Binder design review: a minibinder against a carrier domain-containing protein

Target, a carrier domain-containing protein (possibly one domain of it): MHPQQNLQEVISKAFGIPANDITDELEYQSIPEWDSVSHLVLVTELEAAYGITIELEDVLTMGSVAKIKELLKKYNVEEKAIS

Starting binder, 71 residues: SSPRARRELRRGLRHAVVIMAELKAIAGRVSSVEELEREAERRVRAASSDPAERRVIRKFARLEIRYLARQ

Predicted starting complex, target first:
Amino acid sequence: MHPQQNLQEVISKAFGIPANDITDELEYQSIPEWDSVSHLVLVTELEAAYGITIELEDVLTMGSVAKIKELLKKYNVEEKAIS
Amino acid sequence: SSPRARRELRRGLRHAVVIMAELKAIAGRVSSVEELEREAERRVRAASSDPAERRVIRKFARLEIRYLARQ
Repeated sequence: MHPQQNLQEVISKAFGIPANDITDELEYQSIPEWDSVSHLVLVTELEAAYGITIELEDVLTMGSVAKIKELLKKYNVEEKAIS
Repeated sequence: SSPRARRELRRGLRHAVVIMAELKAIAGRVSSVEELEREAERRVRAASSDPAERRVIRKFARLEIRYLARQ
């Protein structure tokens, strides 16, 4: 079993922003660091961090940190990593 | 991964974003999923000669095709 990264750390790395700036309300394109390219970077980083494969329909619906948390629960990612 | 590797990943993903949009734009004009797959492969090969980049681009192109085929 591999230790799972904290979600805020994964998002911080993908967008290049401080983990403390990442709130549930943060949304796609609400900051310049979250654009179409970095969205796919985030998908790639989430898949690598949690050993999952995210379907495109889910990629298209994960437009906020809150929605990403819901999505990761659907993919059985541990609650401690998501908080 | 190194700063260089991260920049190379982002470049491949920029290609992926463009190609996904292009496939969506032509989806109503192609006669089959097979034609859409051939268009995708042509664009992947034109966008990059690096096998690792191609794998990333191809992954997202195939996801888009799967999505479009269900519409």

The site was a largely helical surface where target V37, L40, V41, V43, L56 and L60 formed a hydrophobic patch, with acidic residues such as E47 and E57 nearby. The binder met it with helices 1 and 3. All structures and outcomes here were computed, with each verdict resting on a predicted interface score and none on an assay.

The first round made the replacement K59->R in binder helix 3, where the lysine formed a salt bridge with target E47. The predicted interface score was worse than that of the starting design, which remained the baseline. The variant had no reliable pose. Since arginine kept the charge, the shape of the side chain probably mattered too.

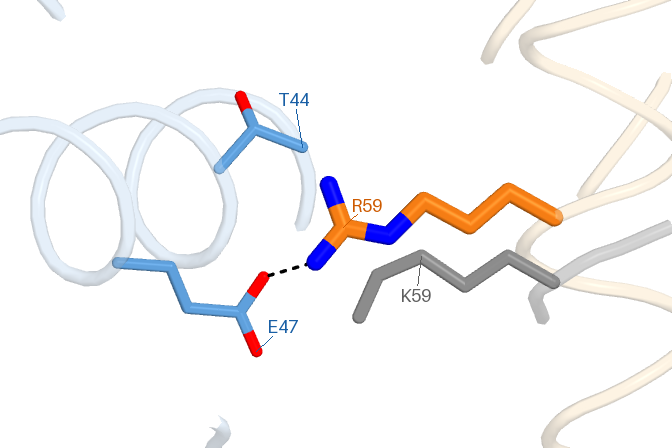
K59->R near target T44 and E47, with the old side chain gray, the new one orange and target residues blue. The close-ups each come from a single predicted structure, whose polar contacts are dashed; the discussion ignores those that don't recur across predictions.

Y67->R replaced a helix 3 tyrosine that lay against target L56 and L60. For predicted binding, it was very harmful. The binder could not be placed with confidence, plausibly because a flexible, charged side chain covered two leucines poorly compared with a ring.

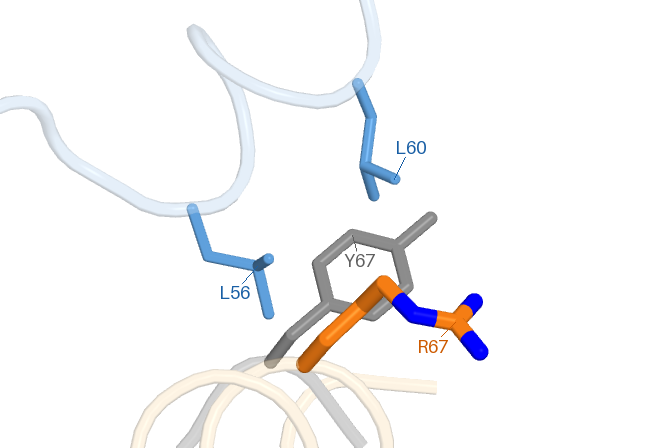
Y67->R beside target L56 and L60.

L63->I altered another helix 3 residue resting on target L56. Carrying it, the binder was expected to attach much less firmly. No dependable pose emerged. Isoleucine is as large as leucine but branches closer to the backbone, which may have disturbed the packing or the helix.

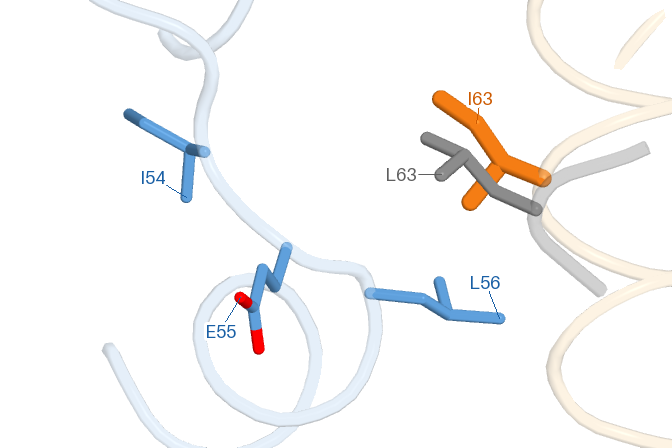
L63->I with target I54, E55 and L56.

K59->N returned to the lysine paired with target E47. Its computed score fell far below the baseline's, and its placement was uncertain. A short, neutral asparagine cannot make the salt bridge, which could explain why it cost more than arginine had.

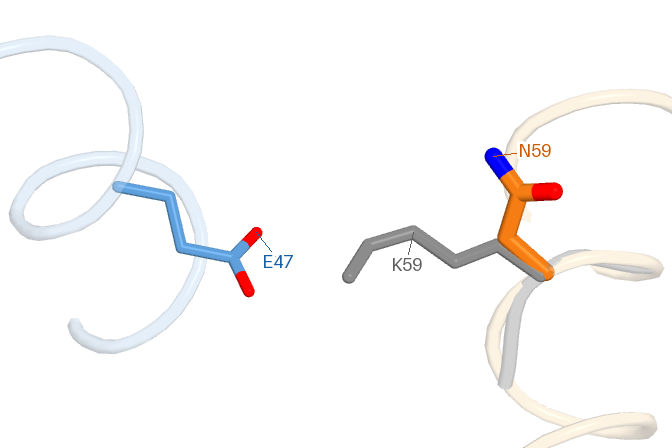
K59->N laid onto the earlier design's pose, near target E47.

L13->A shortened a helix 1 leucine that pressed against target L40 and V41. The replacement was beneficial for predicted binding and entered the baseline. Alanine only grazed target V37, L40 and V41, but binder L9 now packed against target V41 and T44, and binder S1 gained a hydrogen bond to target E45. Removing bulk probably let the start of the helix settle closer.

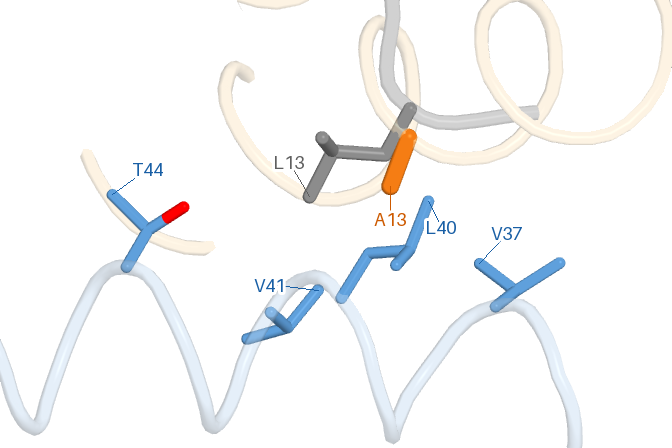
L13->A among target V37, L40, V41 and T44.

V17->S put a small polar residue in helix 1, where valine had contacted target S36, V37 and L40. With it, the binder was predicted to attach more firmly, and the baseline became L13->A/V17->S. Serine made only light contact with the same three residues, so the contacts did not explain the gain.

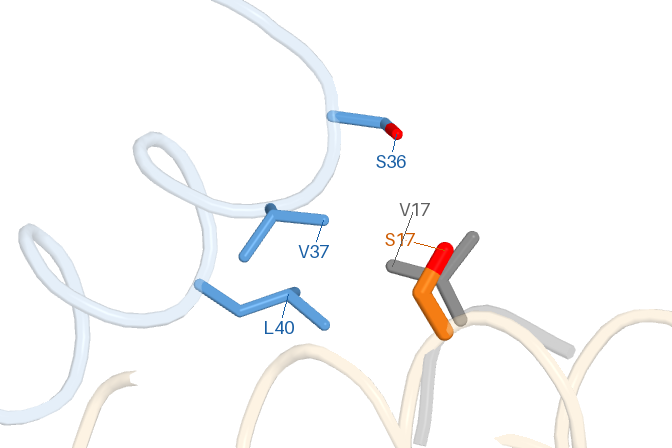
V17->S facing target S36, V37 and L40.

F60->Y added a hydroxyl to the helix 3 ring seated on target L40 and V43. The predicted score was about equal to the baseline's, and phenylalanine stayed. Tyrosine preserved the packing and formed hydrogen bonds to target T44 and the backbone of target L40. These may only have repaid the cost of taking the hydroxyl out of water.

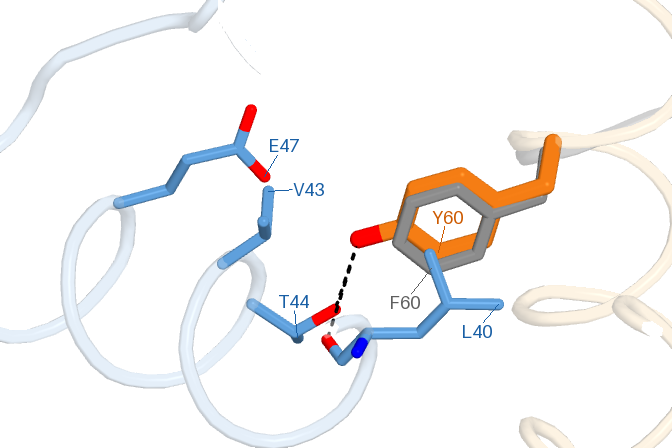
F60->Y with target L40, V43, T44 and E47.

A13->S changed the alanine that lightly touched target V37, L40 and V41. In the prediction, this was very harmful to binding and left no trustworthy pose. A hydroxyl was probably unwelcome among three hydrophobic side chains. Together with the leucine result, this suggested that the position needed to be both small and nonpolar.

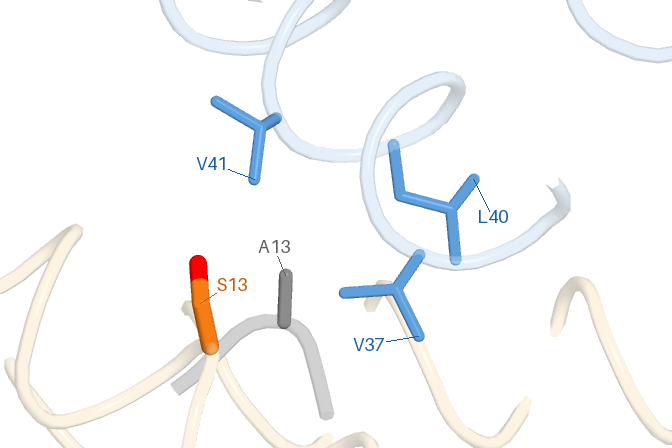
A13->S beside target V37, L40 and V41.

M20->Y replaced a helix 1 methionine that by then only brushed target L40 and L56. The resulting binder was expected to hold much less firmly. Its position on the target was unresolved, and a rigid ring may not have fitted where a flexible methionine could.

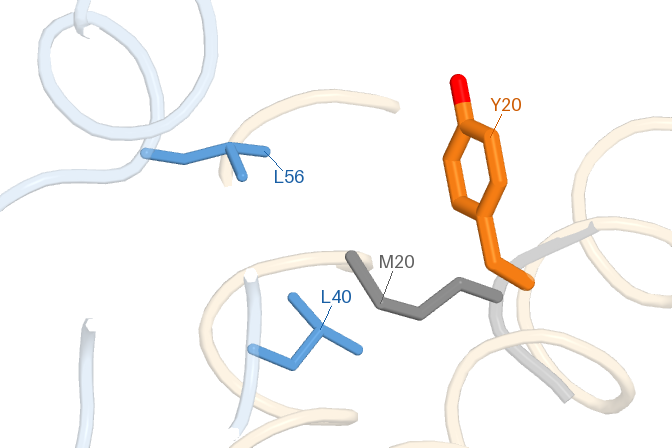
M20->Y laid onto the earlier design's pose, with target L40 and L56.

S1->E changed the binder's first residue, a loop serine hydrogen-bonded to target E45. The computed score was roughly level with the baseline's, and serine was retained. Glutamate found no steady partner, and binder R10 lost its packing against target V41. Neither lost contact therefore appeared essential.

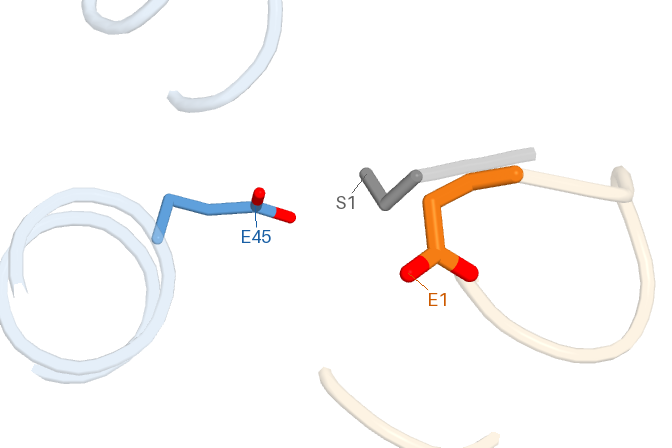
S1->E near target E45.

S1->T added a methyl group to that same partner of target E45. For modelled binding, it was very harmful. Threonine kept the hydrogen bond, binder Y67 gained contact with target E57, and binder R10 again lost its packing on target V41. That loss had been tolerated with glutamate, so the contacts left the large drop unexplained.

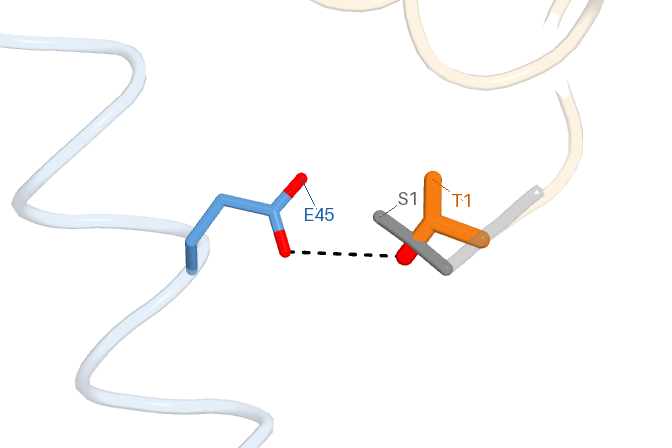
S1->T near target E45.

Y67->W enlarged the ring covering target L56 and L60. Carrying tryptophan, the binder was predicted to attach far less firmly. The new ring still lay on both leucines, so no lost contact accounted for the result. With arginine also disfavored, the position seemed to depend on tyrosine's particular size and shape.

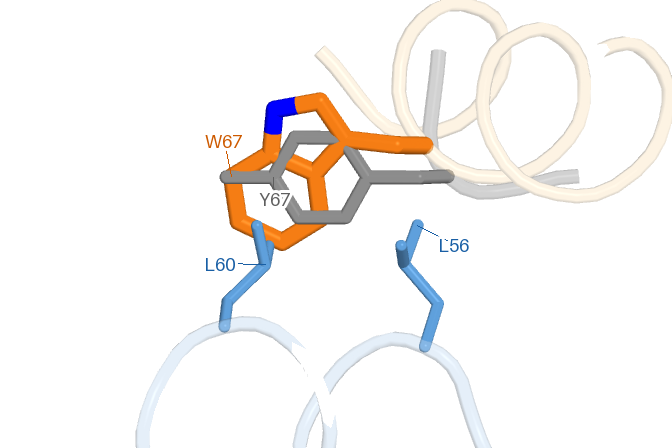
Y67->W beside target L56 and L60.

L9->K introduced a charge in helix 1, where leucine lay against target V41, T44 and E45. The predicted score was far worse than the baseline's, with no convincing pose. Any attraction to target E45 apparently failed to make up for the leucine's nonpolar packing.

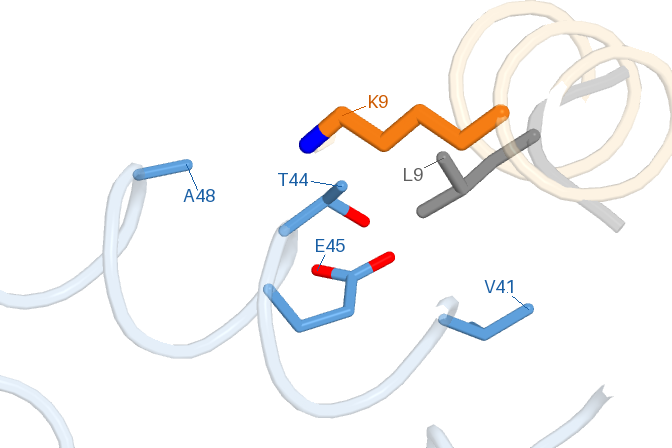
L9->K with target V41, T44, E45 and A48.

E64->M replaced a helix 3 glutamate that had only marginal contact with target L56 in the baseline. It benefited predicted binding, and the baseline became L13->A/V17->S/E64->M. Both M64 and binder M20 now packed against target L56, although binder S1 lost its bond to target E45 and binder R10 eased off target V41. Methionine probably suited the leucine better, and removing a negative charge may also have helped near an acidic surface.

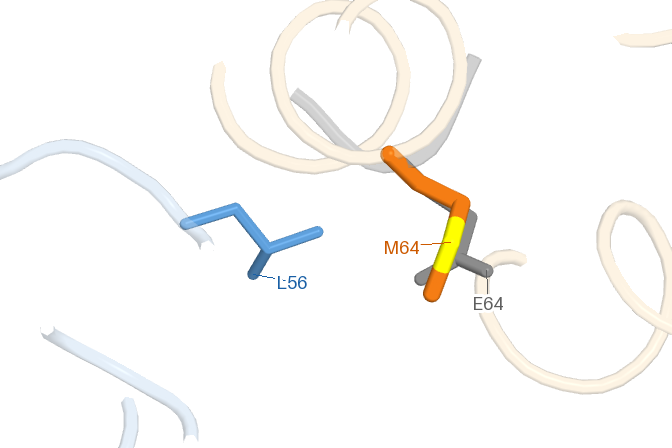
E64->M beside target L56.

K59->Y put an aromatic ring in place of the lysine bridging to target E47. This binder was expected to attach much less firmly, and no pose could be assigned reliably. As with asparagine, the missing positive charge was a likely cause.

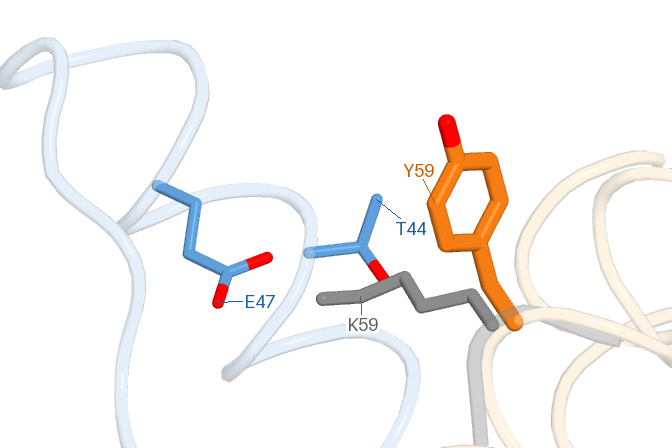
K59->Y laid onto the earlier design's pose, near target T44 and E47.

R10->V shortened a helix 1 arginine that skimmed target V37 and V41. Its computed score about matched the baseline's, so arginine remained. Valine touched the same pair just as lightly, while binder R6 gained a hydrogen bond to the backbone of target K13. The charge at binder position 10 seemed dispensable.

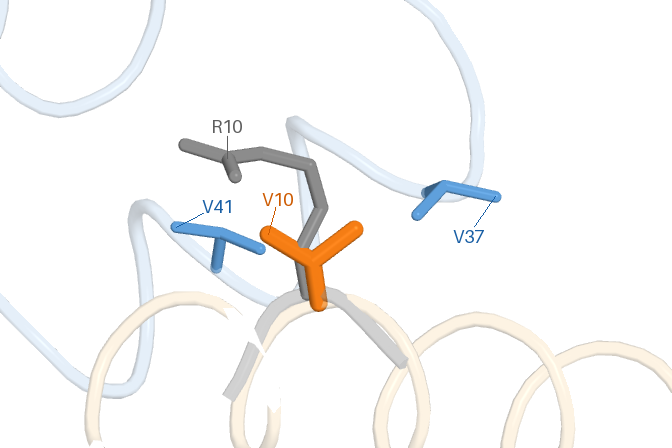
R10->V facing target V37 and V41.

F60->M exchanged the ring on target L40 and V43 for a flexible chain. The effect on predicted binding was very harmful, and the arrangement of the complex became uncertain. Because tyrosine had been tolerated, a broad aromatic surface was probably what this position required.

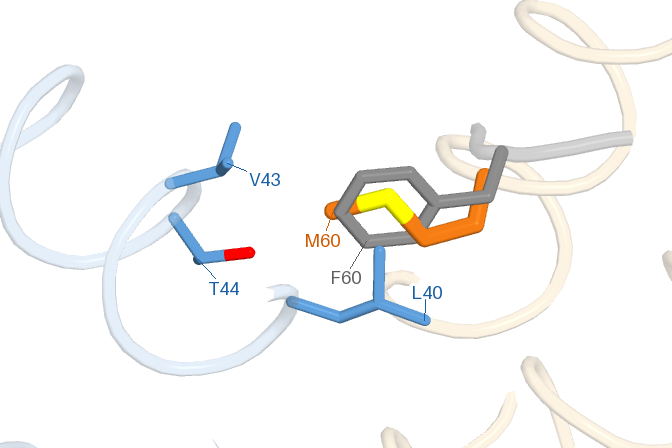
F60->M with target L40, V43 and T44.

R10->L revisited the arginine in glancing contact with target V37 and V41. With leucine, the binder was predicted to hold far less firmly. Contact with both valines stayed slight, and binder R6 gained hydrogen bonds to the backbones of target K13 and A14. Nothing in these contacts explained why leucine fared so differently from valine.

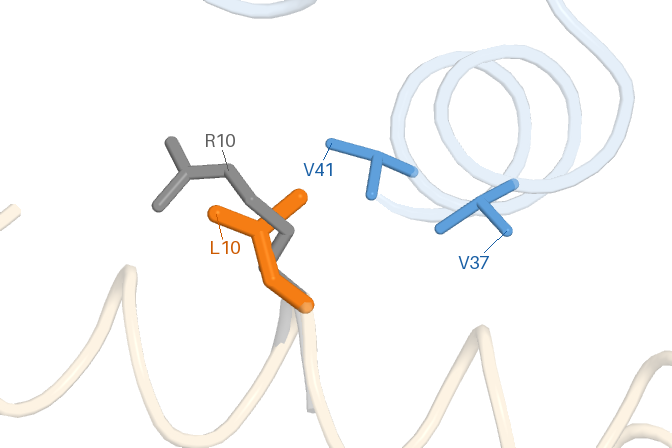
R10->L facing target V37 and V41.

S17->V restored the original helix 1 residue, where serine was only just touching target S36 and L40. The predicted score was far better than the baseline's, and valine was kept. It packed against target S36, V37 and L40, while binder S1 regained its bond to target E45 and binder R6 came to rest on target K13. Packing alone could not explain this, since serine had been preferred earlier. The two comparisons differed only in E64->M, so that replacement may have changed how helix 1 sat, though variability in the predictions was also possible.

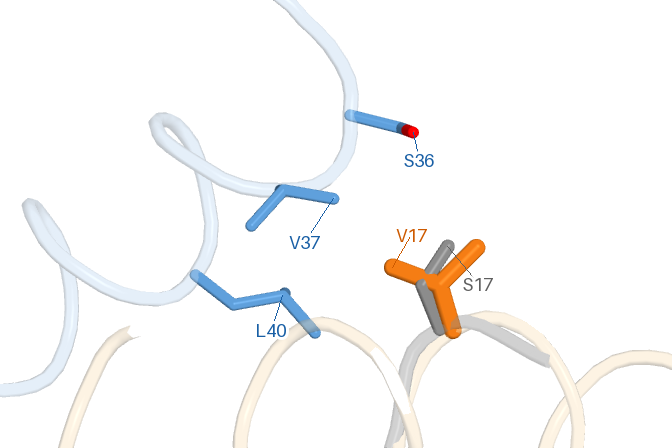
S17->V facing target S36, V37 and L40.

The best design overall carried L13->A/E64->M, had a confidently predicted interface and ranked far above the start: SSPRARRELRRGARHAVVIMAELKAIAGRVSSVEELEREAERRVRAASSDPAERRVIRKFARLMIRYLARQ

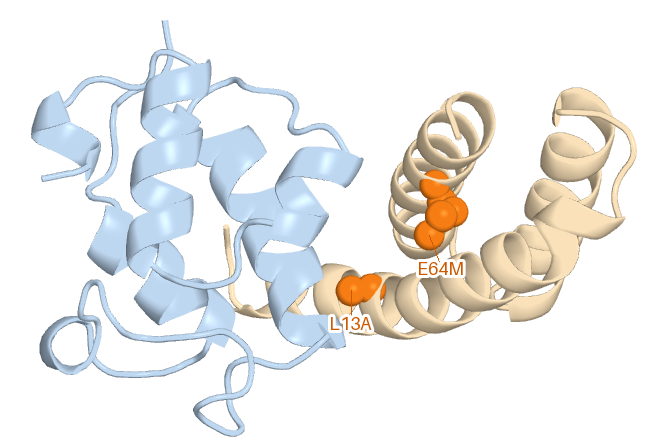
The final complex, with the target pale blue, the binder pale orange and the side chains that differ from the start as orange spheres.

The predictions favored a binder that covered the target's hydrophobic patch with closely sized side chains. On helix 1, that meant L9 against target V41, T44 and E45, a small nonpolar alanine at position 13, and flexible M20 against target L56. Binder position 17 favored valine over target S36, V37 and L40 once M64 was present, a reversal that argued for retesting earlier choices as the baseline changes.

On helix 3, the predictions favored lysine at 59 opposite target E47, phenylalanine or tyrosine at 60 over target L40 and V43, leucine at 63, methionine at 64 against target L56, and tyrosine at 67 across target L56 and L60. Binder R14 on target V37 and the salt bridge from binder R66 to target E55 also belonged to the final interface, but neither was tested.

The changes to avoid in the binder were charge at 9 or 67, a hydroxyl at 13, added bulk at 13, 20 or 67, and loss of the charge at 59 or the ring at 60. Even conservative replacements such as K59->R and L63->I were predicted to weaken binding. Positions 1 and 10 accepted glutamate and valine respectively, but not threonine and leucine. Extra hydrogen bonds were no guarantee of progress, and the lasting predicted gains appeared to come from a better nonpolar fit.